The starting design was a 90-residue minibinder that laid a small β-sheet against the protein component of ribonuclease P from Bacteroides sp.

Target sequence: MSTKQTLSKDERLKSSLGIEDLLKNGHTESGFPLKIFWSYSGDSRQKSPVRVAVLVPRRKFKRAVDRNLMKRRIREAYRLNKNLIYEPLAERNLNISLIILFLSDEFISFERLESGMQVLLLRLVKKLS

Starting binder sequence: MSKEEIAKKIQLELMKKYSGESDADEIYDAVVKLLEEMGLDEDYRPEVFEFPLDDEGKRVYIIYLISPDGNDISIVIPPKEEVEEILANQ

Here is the predicted structure of the unmutated complex.
């Protein structure tokens, strides 16, 4: 359970300064309902190719159960498709930090999230050096 | 006023107000008021995200100012434990 499709502790962003730097200076890709920010990681201790954070806005999803549902759907879409970027990153010996913003005022089905996720992750790969 | 100046001004004002008692709705309302005072309320639409850093309640707030021309601004409000140190270095 914890090894294939879950996000491990090493896959999570944990630093406010790291988040600020990424949002300010990172590369971006947009595709409703998602926007992503990413940058190369300088942390030699990073064991996973990607450290990721998923953000759902509080104002539009005031109930915690609704925010958690959307976060789980977005994380699931990411986890099922993360090998689209894990394999190219590993081949090039690159590590990144990644933020995924959810920008819809409404629930989005898993199928639409997965399609959007796949497109954005493939665009990320095209921008790898 | 540059994007960097806007972001820094909003960050500083919110860190002064945030120290210990705010939630995401209070932060959103404060951002709306700051944008109005700065004459930027027609230029940016705010969204506020809450992001936990650990299982013990440490969190950041992210303010994302959406612009129609794509020149969006992001602002991070650090955890309250870090605010005093950050303000002391300003």
């Amino acid at each position: 359970m914890s090894t294939k499709q879950t996000l491990s502790k090493d896959e999570r962003l944990k630093s406010s300064l790291g988040i600020e730097d990424l949002l300010k200076n990172g590369h971006t890709e947009s595709g409703f309902p998602l926007k992503i920010f990413w940058s190369y990681s300088g942390d030699s201790r990073q064991k996973s190719p990607v450290r990721v954070a998923v953000l759902v806005p509080r104002r539009k999803f005031k109930r915690a159960v609704d925010r958690n549902l959307m976060k789980r759907r977005i994380r699931e879409a990411y986890r099922l498709n993360k090998n689209l970027i894990y394999e190219p990153l590993a081949e090039r010996n690159l590590n990144i930090s990644l933020i995924i913003l959810f920008l819809s005022d409404e629930f989005i089905s898993f199928e639409r999230l997965e399609s959007g996720m796949q497109v954005l992750l493939l665009r990320l790969v095209k921008k790898l050096s | 006023m540059s994007k960097e100046e806007i972001a820094k001004k909003i960050q500083l004002e919110l860190m002064k107000k945030y120290s210990g008692e705010s939630d995401a709705d209070e932060i959103y309302d404060a951002v709306v008021k700051l944008l109005e005072e700065m004459g930027l309320d027609e230029d940016y639409r705010p969204e506020v995200f809450e992001f936990p850093l650990d299982d013990e309640g440490k969190r950041v707030y992210i303010i994302y100012l959406i612009s129609p021309d794509g020149n969006d601004i992001s602002i991070v409000i650090p955890p309250k434990e870090e605010v005093e140190e950050i303000l002391a270095n300003q």

The binder's F49, F51, I62 and Y64 covered a largely nonpolar surface formed by the target's strands and the helix carrying I19 and L23. Around them, binder residues Q11 and E82 hydrogen-bonded to that helix, while D25 and E50 formed salt bridges with a basic target loop running from R58 to K62. All structures and binding outcomes here are in silico predictions from a model's assessment of the interface, not measurements. Each variant was compared with the reference, the best design up to that point.

The substitution E82→N, in the binder's third helix, was expected to reduce affinity. Glutamate had hydrogen-bonded to target S16, whereas asparagine held no steady contact, and the bond between binder Q11 and target E20 also disappeared. The shorter, neutral side chain was probably a poorer partner for the serine hydroxyl.

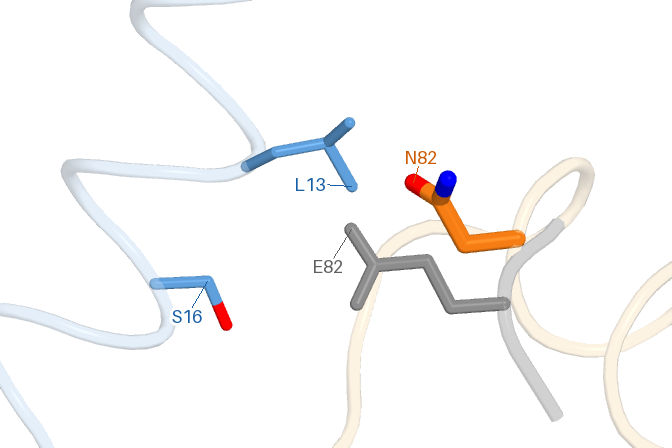
E82→N is shown near target L13 and S16, with the old side chain in gray, the new one in orange and target residues in blue. Dashes in these pictures mark polar contacts in a single prediction; the text counts only contacts that most of the models share.

V76→K, on the third strand, scored far below the reference. Valine had rested against target I19 and E20. Lysine gained a salt bridge with E20 and a hydrogen bond to S16, but gave up I19, and the binder lost its Q11 bond to E20 and its V60 contact with S16. A long, charged side chain may have crowded the target helix at a cost that the new polar bonds could not repay.

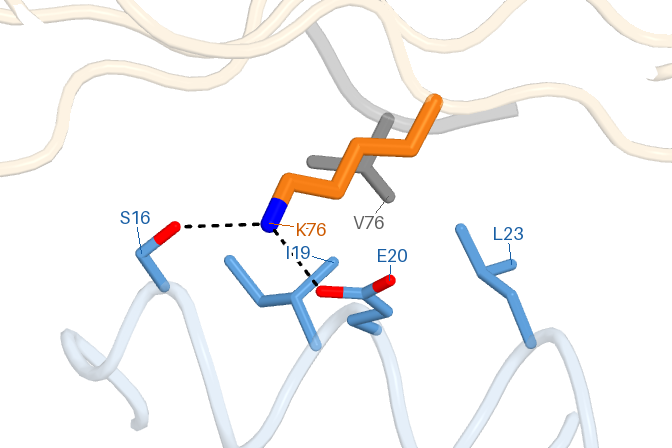
V76→K is shown with target S16, I19, E20 and L23.

With Y64→K on the second strand, the binder was much less likely to bind, by the model. Tyrosine had lain against target K35, F37 and L101 and hydrogen-bonded to K35; the variant could not be placed reliably. Losing the ring and bringing a positive charge near K35 could both have contributed.

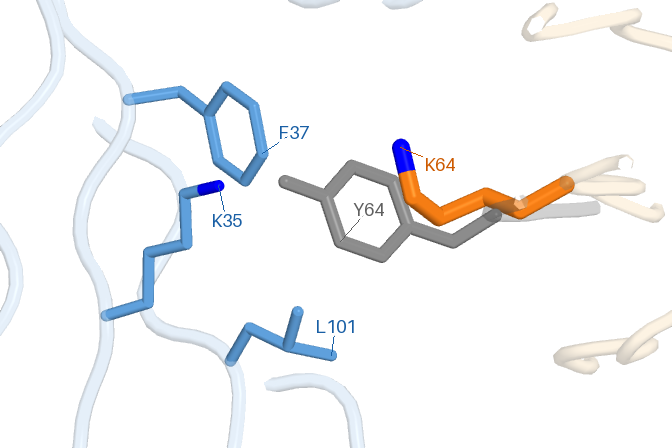
Y64→K is shown with target K35, F37 and L101.

For F49→N, on the first strand, the predicted effect was strongly negative. Phenylalanine had nestled among target L55, V56, P57, L101 and L103, and with asparagine the model settled on no convincing complex. A small polar amide was presumably unable to cover this hydrophobic patch.

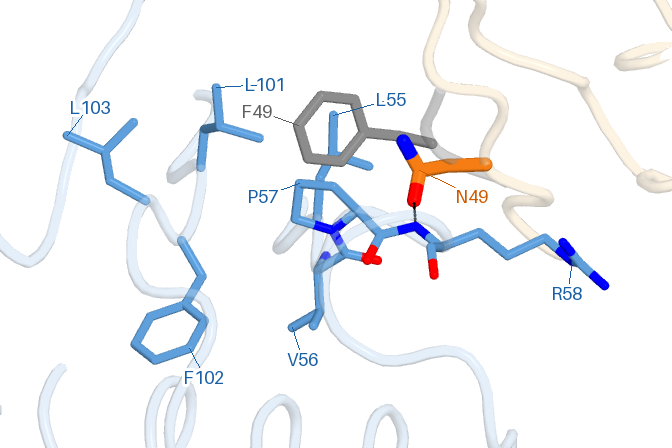
F49→N is shown with target L55, V56, P57, L101 and L103.

S74→Y, on the third strand, scored below the reference. Serine had hydrogen-bonded to the backbone of target L23. Tyrosine instead leaned on L23 and F37 and bonded to K35, while binder Y64 lost its packing against K35 and F37, and Q11 its bond to target E20. The new ring appeared to compete with Y64 for the same surface.

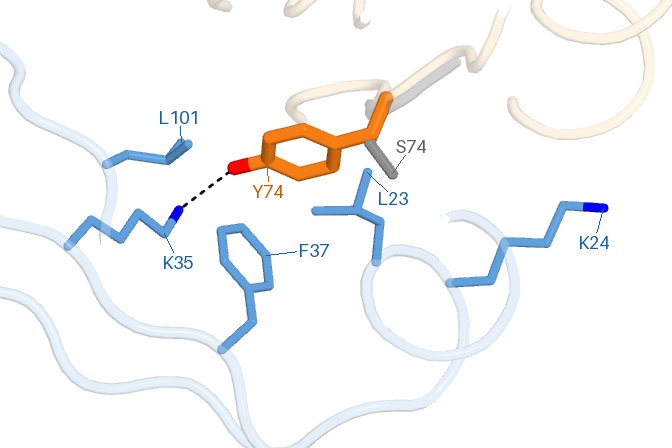
S74→Y is shown with target L23, K35, F37 and L101.

Q11→K, in the first helix, left predicted affinity about the same. The hydrogen bond to target E20 became a salt bridge, and elsewhere binder R45 came close to the like-charged target K60. The repulsion may have offset a gain, or the ion pair may simply have been worth little more than the bond it replaced.

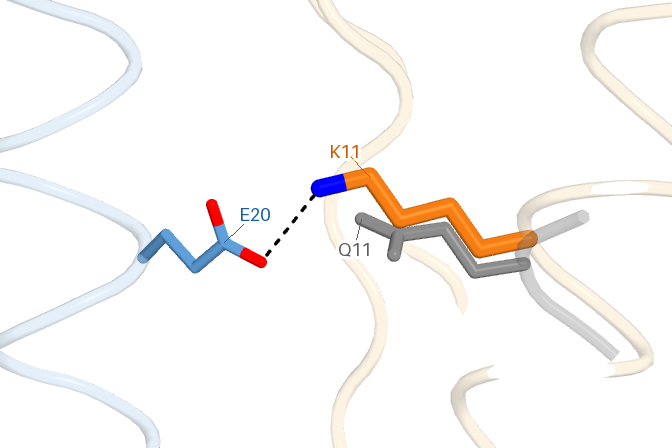
Q11→K is shown with target E20.

The F49→R substitution was expected to reduce affinity sharply. The phenylalanine's packing around target L55, P57 and L101 gave way to a complex with no dependable arrangement. Arginine is large, but its charge is costly to bury, which suggested that size was of no use here without hydrophobic character.

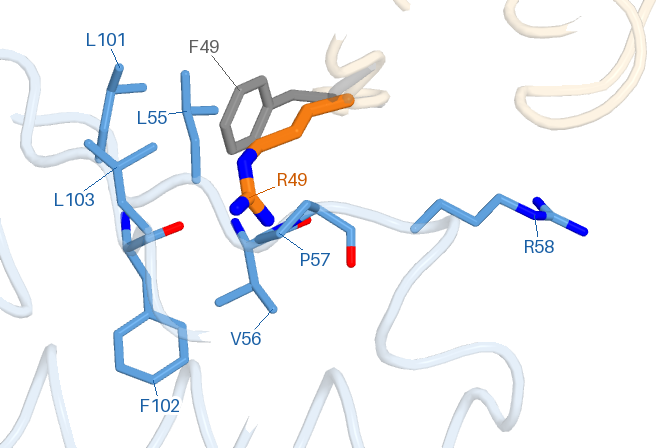
F49→R, laid onto the reference pose, is shown with target L55, V56, P57, L101 and L103.

The predicted effect of L53→A, in the loop after the binder's first strand, was negative. Leucine had packed against target K14 and S15, whereas alanine only grazed K14. New contacts from binder E47 to target R59 and from binder F51 to target L13 did not compensate, so the reach of the leucine probably mattered.

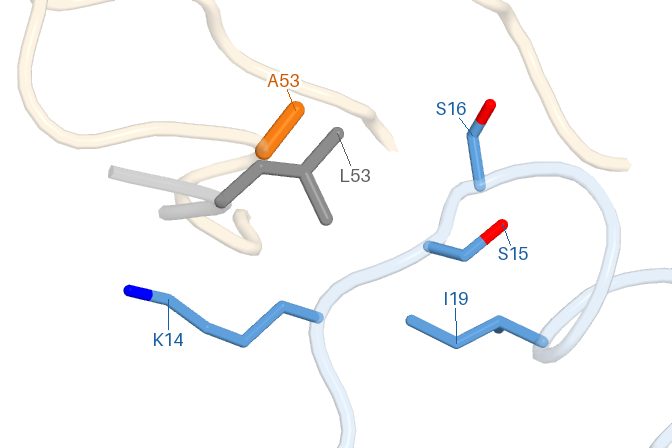
L53→A is shown with target K14, S15, S16 and I19.

D25→Q, in the second helix, scored level with the reference. Aspartate's salt bridge with target K62 was lost, and glutamine settled against target R59 instead. Either the ion pair contributed little, as is common where water competes for charges, or the new contact made up for it.

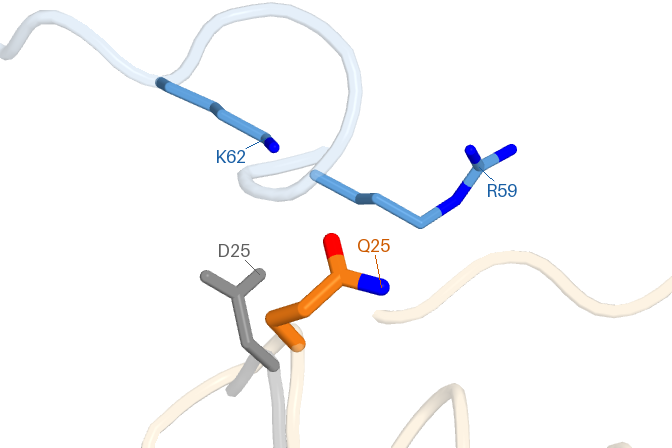
D25→Q is shown with target R59 and K62.

S74→M made the binder neither more nor less likely to bind, by the model. Methionine traded serine's bond to the target L23 backbone for packing on L23 and F37. Binder Y64 lost F37 but, in contrast to the S74→Y variant, kept its packing on target K35; Q11 again lost its bond to target E20. The flexible side chain seemed to be accommodated, with gains and losses roughly cancelling.

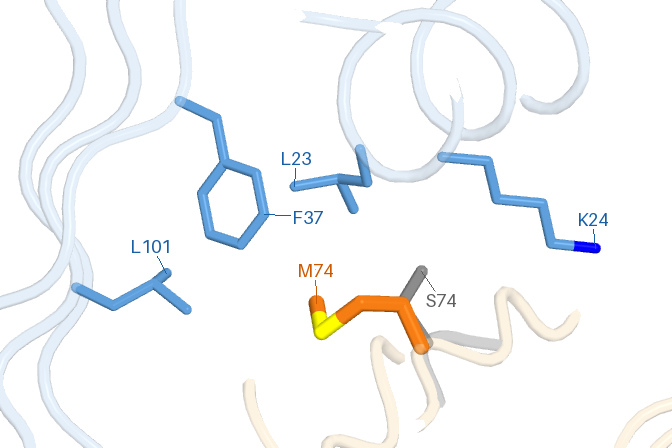
S74→M is shown with target L23, K24, F37 and L101.

I62→K, on the binder's second strand, had a large negative predicted effect. Isoleucine had sat against target I19 and L23, and the lysine variant yielded no trustworthy binding mode. A charge facing these aliphatic side chains would likely shed water without finding a partner.

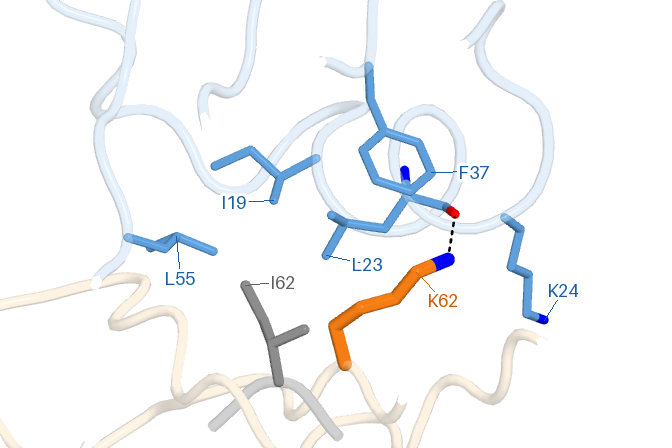
Binder I62→K is shown with target I19, L23, F37 and L55.

With E82→K, the binder scored below the reference. Like asparagine before it, lysine failed to replace the hydrogen bond to target S16 with any lasting contact. Since a short neutral residue and a long basic one both fell short, the position appeared to benefit from a hydrogen-bond acceptor with glutamate's reach, and perhaps from its charge.

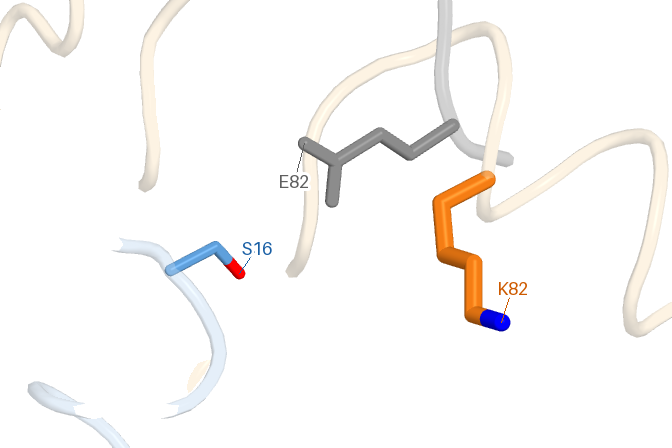
E82→K is shown with target S16.

F49→L was expected to reduce affinity, though less severely than asparagine or arginine at this position. Leucine kept target L55, P57 and L101 but no longer reached V56 or L103, and a new salt bridge between binder D55 and target R12 did not recover the loss. Hydrophobicity apparently preserved the binding mode, while covering the whole patch took a broader side chain.

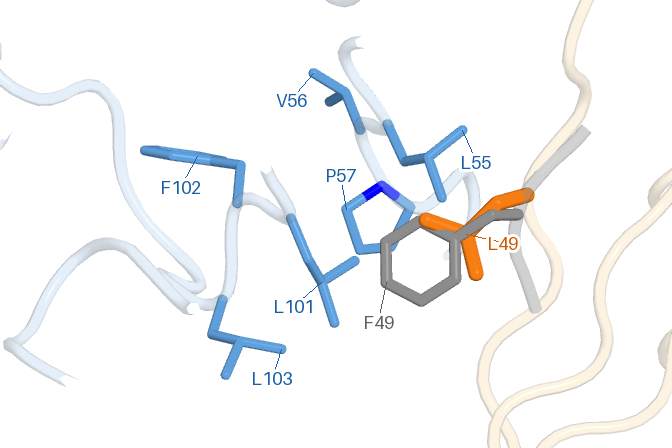
F49→L is shown with target L55, V56, P57, L101 and L103.

V76→A was expected to enhance affinity, and the variant became the reference. Alanine stayed against target E20 and let go of I19, while binder F51 gained a contact with target L13. Taken with the lysine result, this suggested that space at position 76 was tight and that a smaller residue let the sheet settle more comfortably against the target helix.

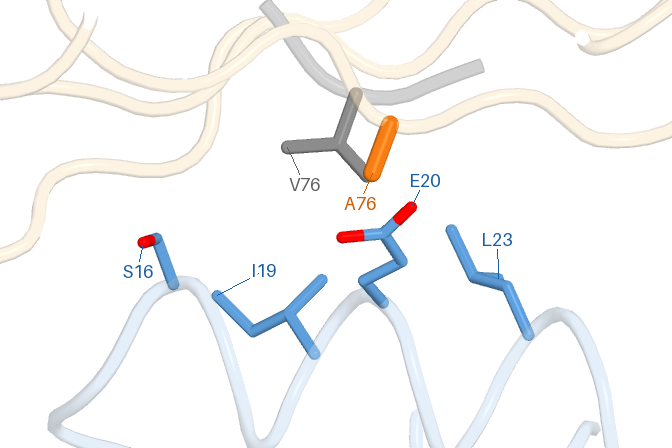
V76→A is shown with target S16, I19, E20 and L23.

Added to that design, S74→A scored above it, and the new reference carried both alanines. In the V76→A design, serine had packed on target L23 and F37 as well as bonding to the L23 backbone; alanine kept the packing without the bond. The hydroxyl may have cost more to bury than its hydrogen bond returned. A methyl group could suit this nonpolar spot without intruding on binder Y64, as tyrosine and methionine seemed to.

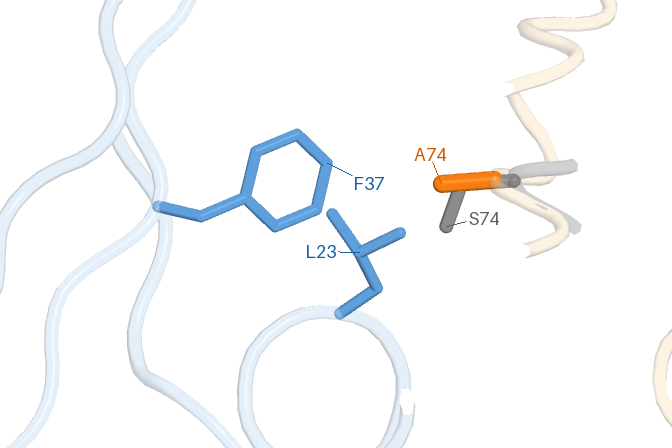
S74→A is shown with target L23 and F37.

The predicted effect of F49→Y was neutral, and phenylalanine was retained. In the reference, F49 also touched target F102. Tyrosine preserved the packing on L55, V56, P57 and L101, lost that on F102 and L103, and hydrogen-bonded to the F102 backbone. Binder E47 was also no longer close to the like-charged target D105. The shared aromatic ring probably supplied most of what the site needed.

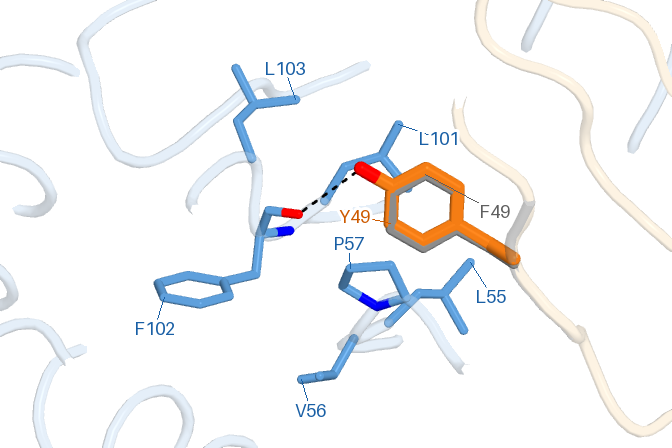
F49→Y is shown with target L55, V56, P57, L101, F102 and L103.

I62→F made the binder far less likely to bind, by the model. Phenylalanine kept target L23 and reached F37, L55 and L101, but abandoned I19, and binder F49 lost target L103. Elsewhere, binder Y64 bonded to target K35, and target R59 paired with binder E47 while nearing the like-charged binder R45. The wider contacts do not in themselves explain the drop, although the ring may have been too bulky for its place among the neighbouring side chains.

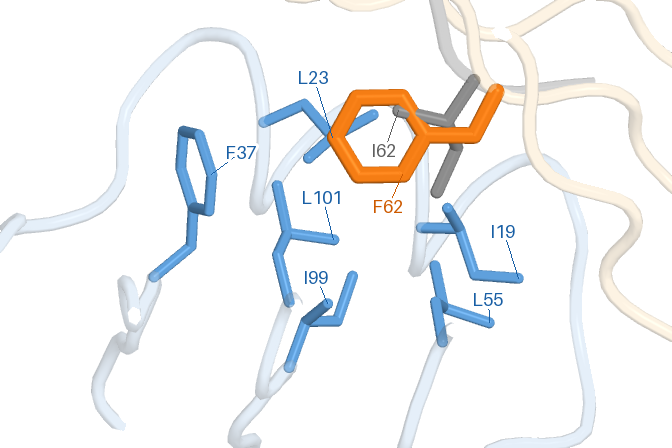
I62→F is shown with target I19, L23, F37, L55 and L101.

The best design overall combined V76→A and S74→A. It scored above the starting design, and its interface was predicted with confidence.

Final binder sequence: MSKEEIAKKIQLELMKKYSGESDADEIYDAVVKLLEEMGLDEDYRPEVFEFPLDDEGKRVYIIYLISPDGNDIAIAIPPKEEVEEILANQ

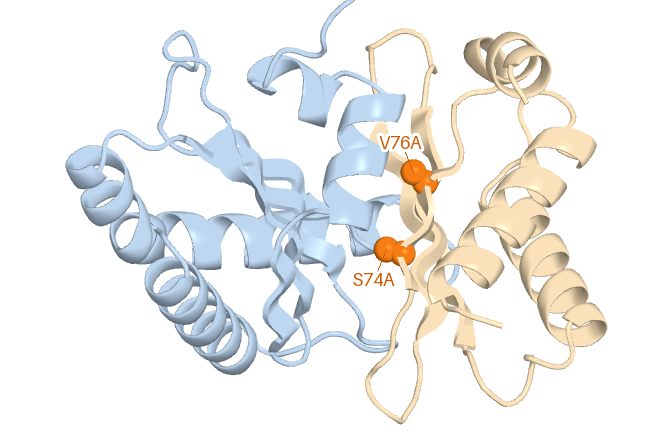
The final complex is shown with the target in pale blue, the binder in pale orange and the side chains changed by S74→A and V76→A as orange spheres.

Against this target, the predictions favored a closely fitted hydrophobic core on the binder's sheet. Position 49 called for an aromatic ring, phenylalanine or tyrosine, over target L55, P57 and L101. Position 62 did best with isoleucine against target I19 and L23, and position 64 with tyrosine over target K35, F37 and L101. Binder F51 also lay in this core, though it was never varied. At positions 74 and 76, which faced the target helix, alanine was preferred.

At the rim, the predictions favored leucine at binder position 53 against target K14 and S15, and glutamate at 82 for its bond to target S16. Positions 11 and 25 each accepted another polar residue, with no evident advantage for a salt bridge. The choices to avoid were charged residues in the core, a small polar or aliphatic replacement for the ring at 49, aromatic bulk at 62 or 74, and lysine at 76, even where the larger side chain brought new contacts.